The surface this minibinder covers is a broad face of β-strands on a DUF1934 domain-containing protein from Ligilactobacillus saerimneri. Leucines, isoleucines and tyrosines lie across it, among threonines, glutamines and charged side chains. All the structures and binding effects described here are calculated, and none has been measured.

Target sequence: MEKYDVQVEITTRQETHDKQVENYHRKFTGQLVNKGEATYIRYREEDGTRVMFKLVTDDQVMLTRTTGQHRTALQFDTTATKVTNHYHTPYGMIELVTRTTRLDHVLDLTKQPQGHLAIDYRLYQGISLLGEYKIRLQFKA

Starting binder, 73 residues: SADEQLERQKKKLLRYVHEYVFSSLSPEEKKKMGQKVDKIEKEYNAVKDFGENKAVIKLVFILIGTLKDLTSQ

Each variant carries one mutation of the parent, meaning the best design up to that point.

What follows from V to F at position 17, in the binder's first helix? Predicted binding is much stronger, and this variant becomes the parent. Valine rests against the target's Y87 alone, whereas phenylalanine also reaches I94 and L96. Covering more of this hydrophobic patch probably outweighs the packing that nearby binder residues lose against target L130 and L74.

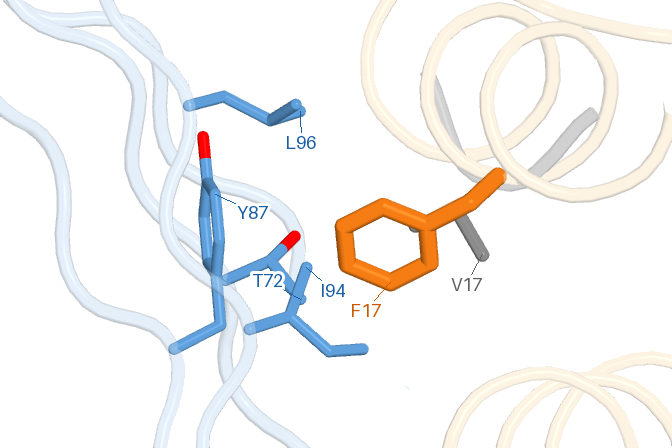
V to F at position 17, with the old side chain in gray, the new one in orange, and target T72, Y87, I94 and L96 in blue. These views use one predicted model apiece and draw its polar contacts as dashes; some don't hold up in repeat predictions, and the text doesn't count them.

What about H to W at position 18, next door? The mutation is predicted to be tolerated, with no real gain, so histidine stays. Both rings hydrogen-bond to target Y121 and lie against L123 and Y133. Tryptophan also touches target L74, Y87, L96 and T98, so a wider footprint does not by itself improve a design.

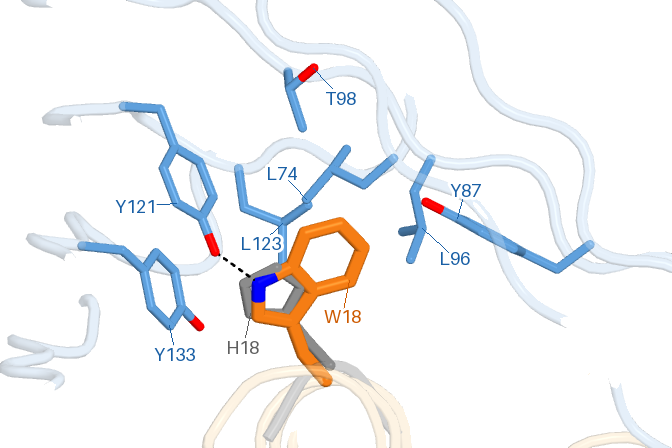
H to W at position 18, among target L74, Y87, L96, T98, Y121, L123 and Y133.

How does F to S at position 17 fare? The modelled interface deteriorates sharply. Serine holds no lasting contact with the target, leaving the Y87, I94 and L96 patch without its partner ring. The order of phenylalanine, then valine, then serine suggests that this site rewards hydrophobic reach.

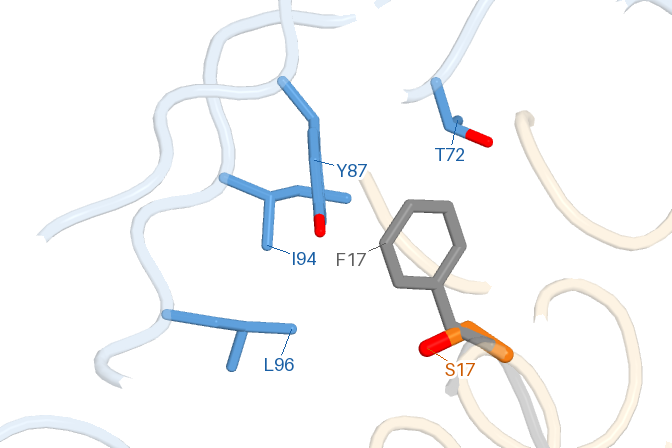
F to S at position 17, facing target T72, Y87, I94 and L96.

What does F to D at position 22 do, at the end of the same helix? Predicted binding is about the same, and the parent stands. Phenylalanine sits against target L63, L74, Y121 and I135, while aspartate keeps the I135 contact and hydrogen-bonds to Q14 and Y121. These bonds, with contacts gained by neighboring binder residues, may offset the lost packing.

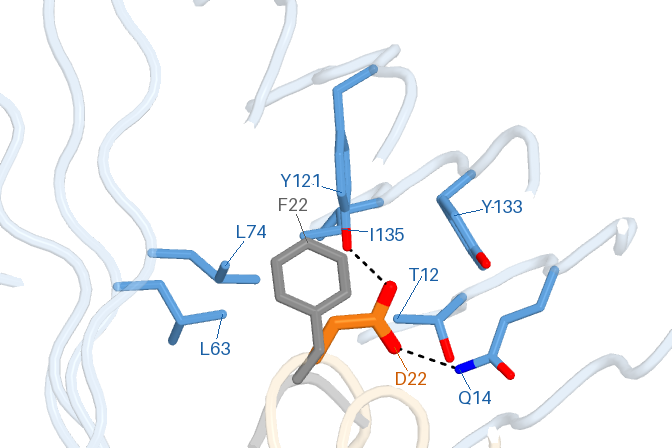
F to D at position 22, with target Q14, L63, L74, Y121 and I135.

And G to F at position 65, in the third helix? This variant is strongly disfavored by the calculation. Glycine only grazes target Y91, and with phenylalanine the binder cannot be placed reliably on the target, so there are no trustworthy new contacts to explain the result.

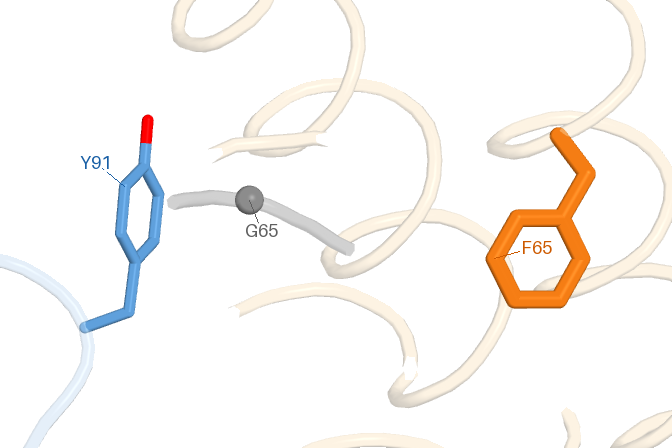
G to F at position 65 near target Y91, with the variant superimposed on the parent's pose.

What comes of V to Y at position 21, back in the first helix? Predicted binding is weaker. Tyrosine preserves the backbone hydrogen bond to target R65 and the contact with T72, and adds packing against R65. The contacts show no obvious loss, though the larger ring may fit this spot less comfortably.

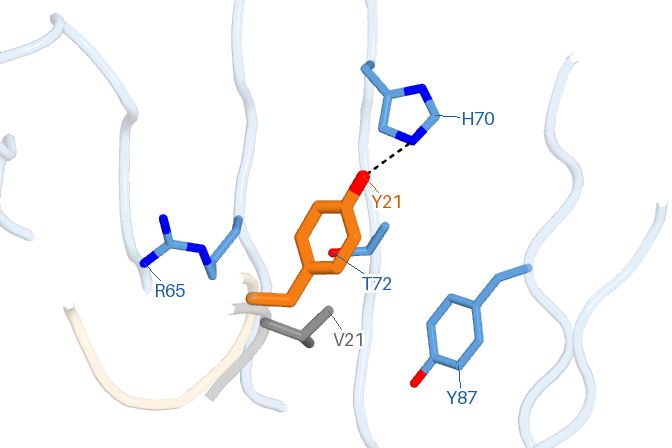
V to Y at position 21, beside target R65, H70, T72 and Y87.

How does the binder respond to Q to I at position 73, its C-terminus? The mutation is predicted to be very damaging. Glutamine lightly brushes target T67 and G68, and the isoleucine variant yields no dependable bound arrangement. A polar chain end may be preferable, but such faint contacts do not account for so large an effect.

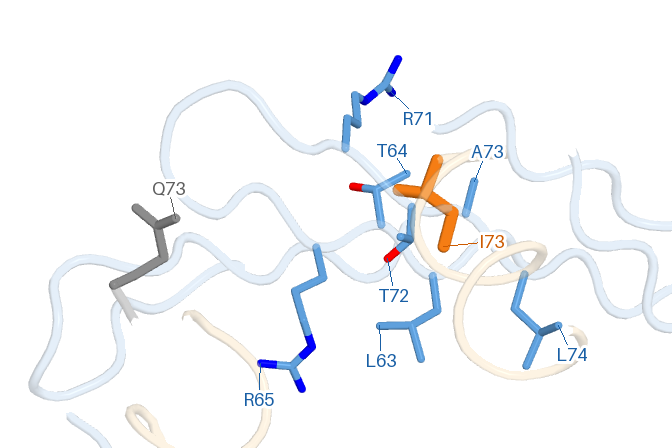
Q to I at position 73, overlaid on the parent's pose, with target L63, R65, T72 and L74 among the residues drawn.

What is the effect of L to E at position 25, in the loop after the first helix? The modelled interface deteriorates. Leucine leans on target Y24 and makes a backbone hydrogen bond to R26. Glutamate gives up both and only skims target R26, E45 and E46, where the acidic residues may cancel any attraction to the arginine.

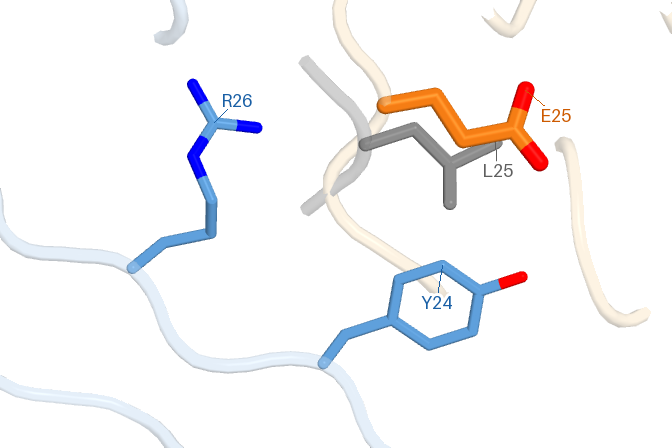
L to E at position 25, next to target Y24 and R26.

Where does F to S at position 22 lead? Predicted binding is stronger, and the variant takes over as parent, carrying F17 with it. Serine trades the ring's hydrophobic contacts for a hydrogen bond to target Q14, and binder S23 gains one to Q14 too, although binder E19 now lies near the like charge of target E22. Since aspartate also bonds to Q14 yet only matches phenylalanine, the site seems to prefer a small polar group without the cost of burying a charge.

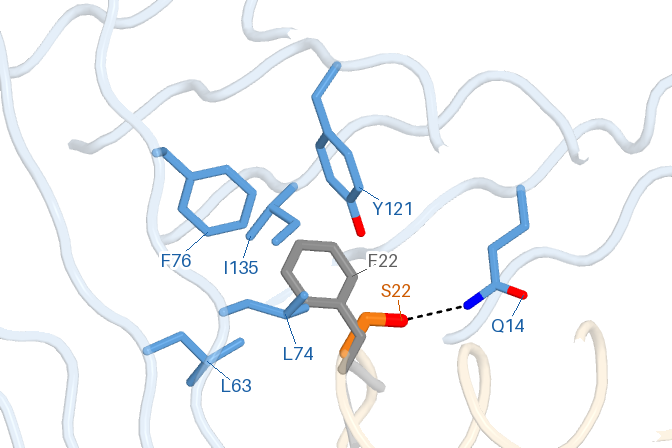
F to S at position 22, with target Q14, L63, L74, F76, Y121 and I135.

What happens with S to R at position 24, in the loop? The calculation strongly disfavors it. Serine nestles against target F28, hydrogen-bonds to Y43 and E45, and makes a backbone bond to R26. Arginine forms a salt bridge with target E46, but loses those hydrogen bonds and brings its positive charge close to R26. The salt bridge apparently cannot replace a closely fitted polar network.

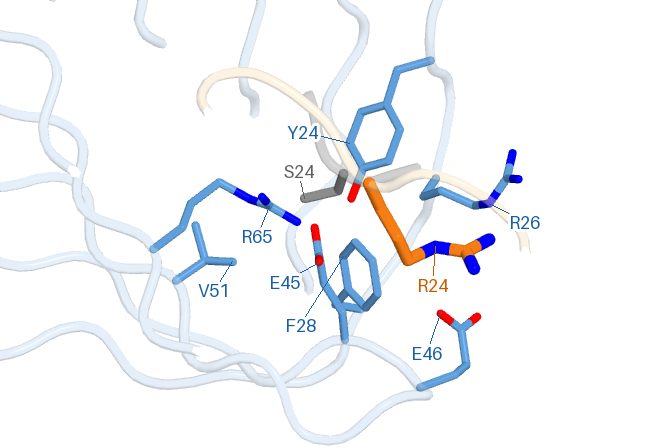
S to R at position 24, surrounded by target Y24, R26, F28, E45 and E46.

And S to E at position 26, further along? Predicted binding hardly moves, so the mutation is not kept. Serine has only a glancing contact with target R26, while glutamate lies against it and forms a salt bridge. Repulsion from target E46 and the loss of the bond from binder S23 to target Q14 may use up that gain.

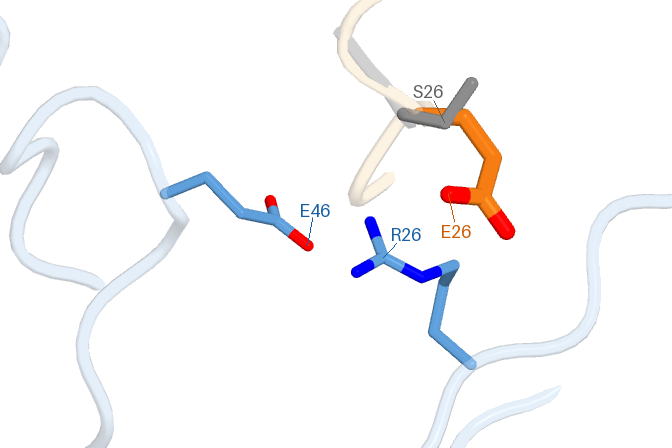
S to E at position 26, with target R26 and E46.

What does a charge reversal, K to E at position 54, bring? The modelled interface is about as good as before, and lysine remains. Neither side chain at this third-helix position engages the target steadily, which probably explains the indifference.

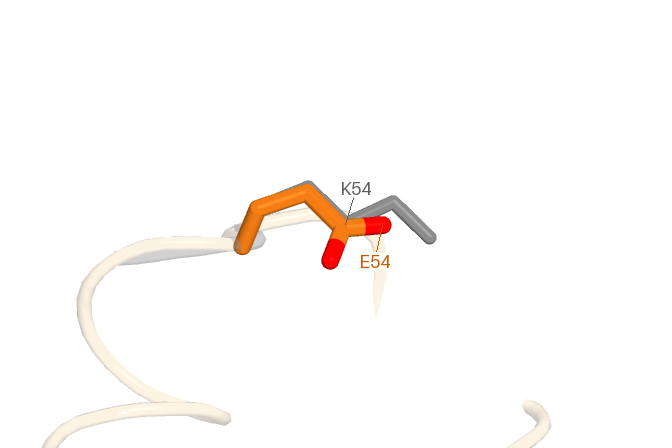
K to E at position 54, with no target residue near enough to be drawn.

How does G to F at position 65 behave in the parent that carries S22? Here it is predicted to be tolerated, though it brings no advantage and is not adopted. The ring settles against target Y91, which glycine scarcely reaches. The contacts do not reveal why the same mutation fares so differently in the two parents, but they argue against a simple lack of room.

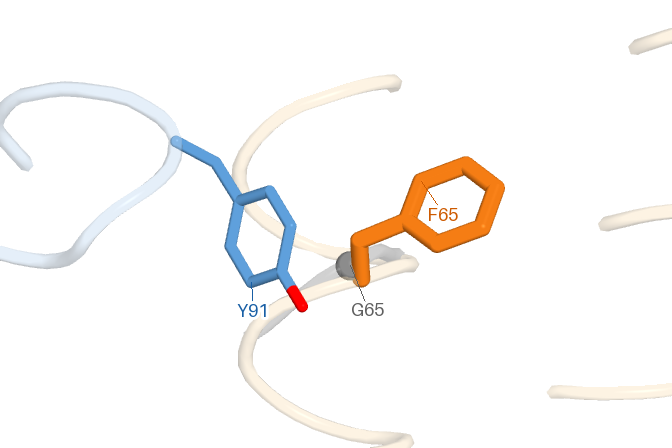
G to F at position 65, beside target Y91.

What about P to H at position 27, where the second helix begins? The calculation shows no clear preference, and proline stays. Proline touches target E46, whereas histidine finds no regular partner, suggesting that this contact contributes little.

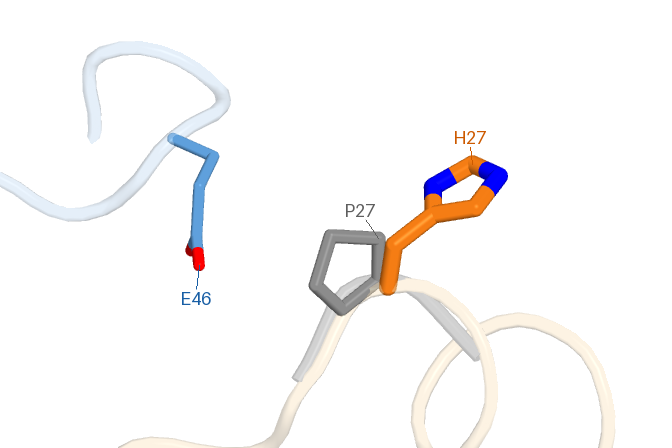
P to H at position 27, near target E46.

What results from K to T at position 10, in the first helix? Predicted binding is essentially unchanged, and the parent is retained. Lysine hydrogen-bonds to target Q125, which the shorter threonine only just reaches. Either that bond is worth little, or new packing of binder L14 against target L96 makes up for it.

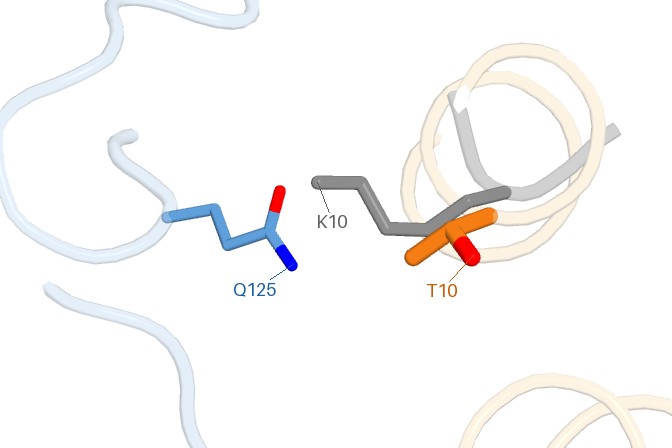
K to T at position 10, with target Q125.

How does F to W at position 61, in the third helix, compare? It is predicted to be tolerated without benefit, and is not carried forward. Either ring rests on target Y91, while binder E19 replaces binder S23 as a hydrogen-bond partner of target Q14. Phenylalanine appears to supply enough aromatic surface already.

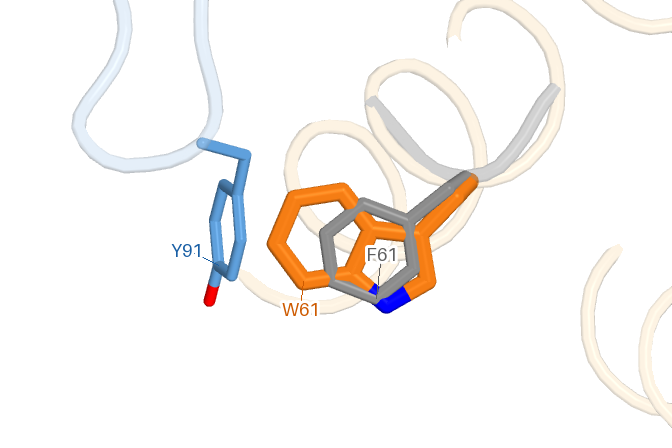
F to W at position 61, against target Y91.

The best design of the series therefore combines V to F at position 17 with F to S at position 22. Its complex is modelled with confidence, and its predicted binding is much stronger than that of the starting binder.

Its sequence is: SADEQLERQKKKLLRYFHEYVSSSLSPEEKKKMGQKVDKIEKEYNAVKDFGENKAVIKLVFILIGTLKDLTSQ

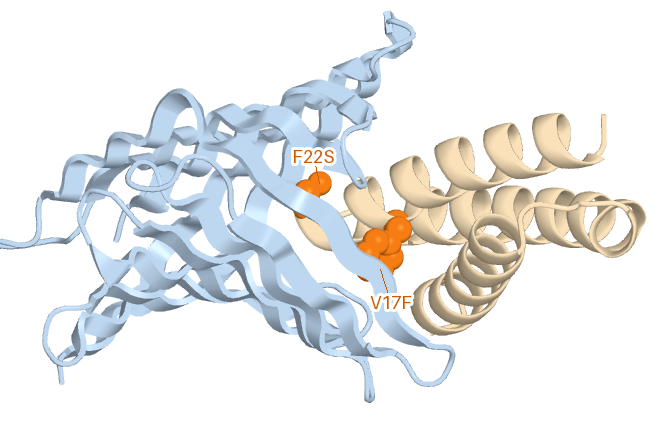
The whole final complex, with the target in pale blue, the binder in pale orange, and the changed side chains, F17 and S22, as orange spheres.

So what does this target want from a binder? Along the first helix, the predictions favor a large hydrophobic ring at position 17 to cover target Y87, I94 and L96, a compact valine at 21, and a small, uncharged polar residue at 22 to bond with target Q14. In the loop they favor serine at 24, bonded to target Y43 and E45, and leucine at 25 against target Y24. Histidine suffices at 18 and phenylalanine at 61. Binder I62, T66 and D69 complete the modelled interface around target T89, Y91 and I94, although no variant tests them.

The calculations argue against a small polar residue at 17, tyrosine at 21, arginine at 24, glutamate at 25 and isoleucine at 73, and find phenylalanine at 65 neutral at best. The mutations tried at 10, 26, 27 and 54 make little difference. Overall, the predictions favor matching each side chain's size and polarity to its own patch of the sheet over simply adding contacts or salt bridges.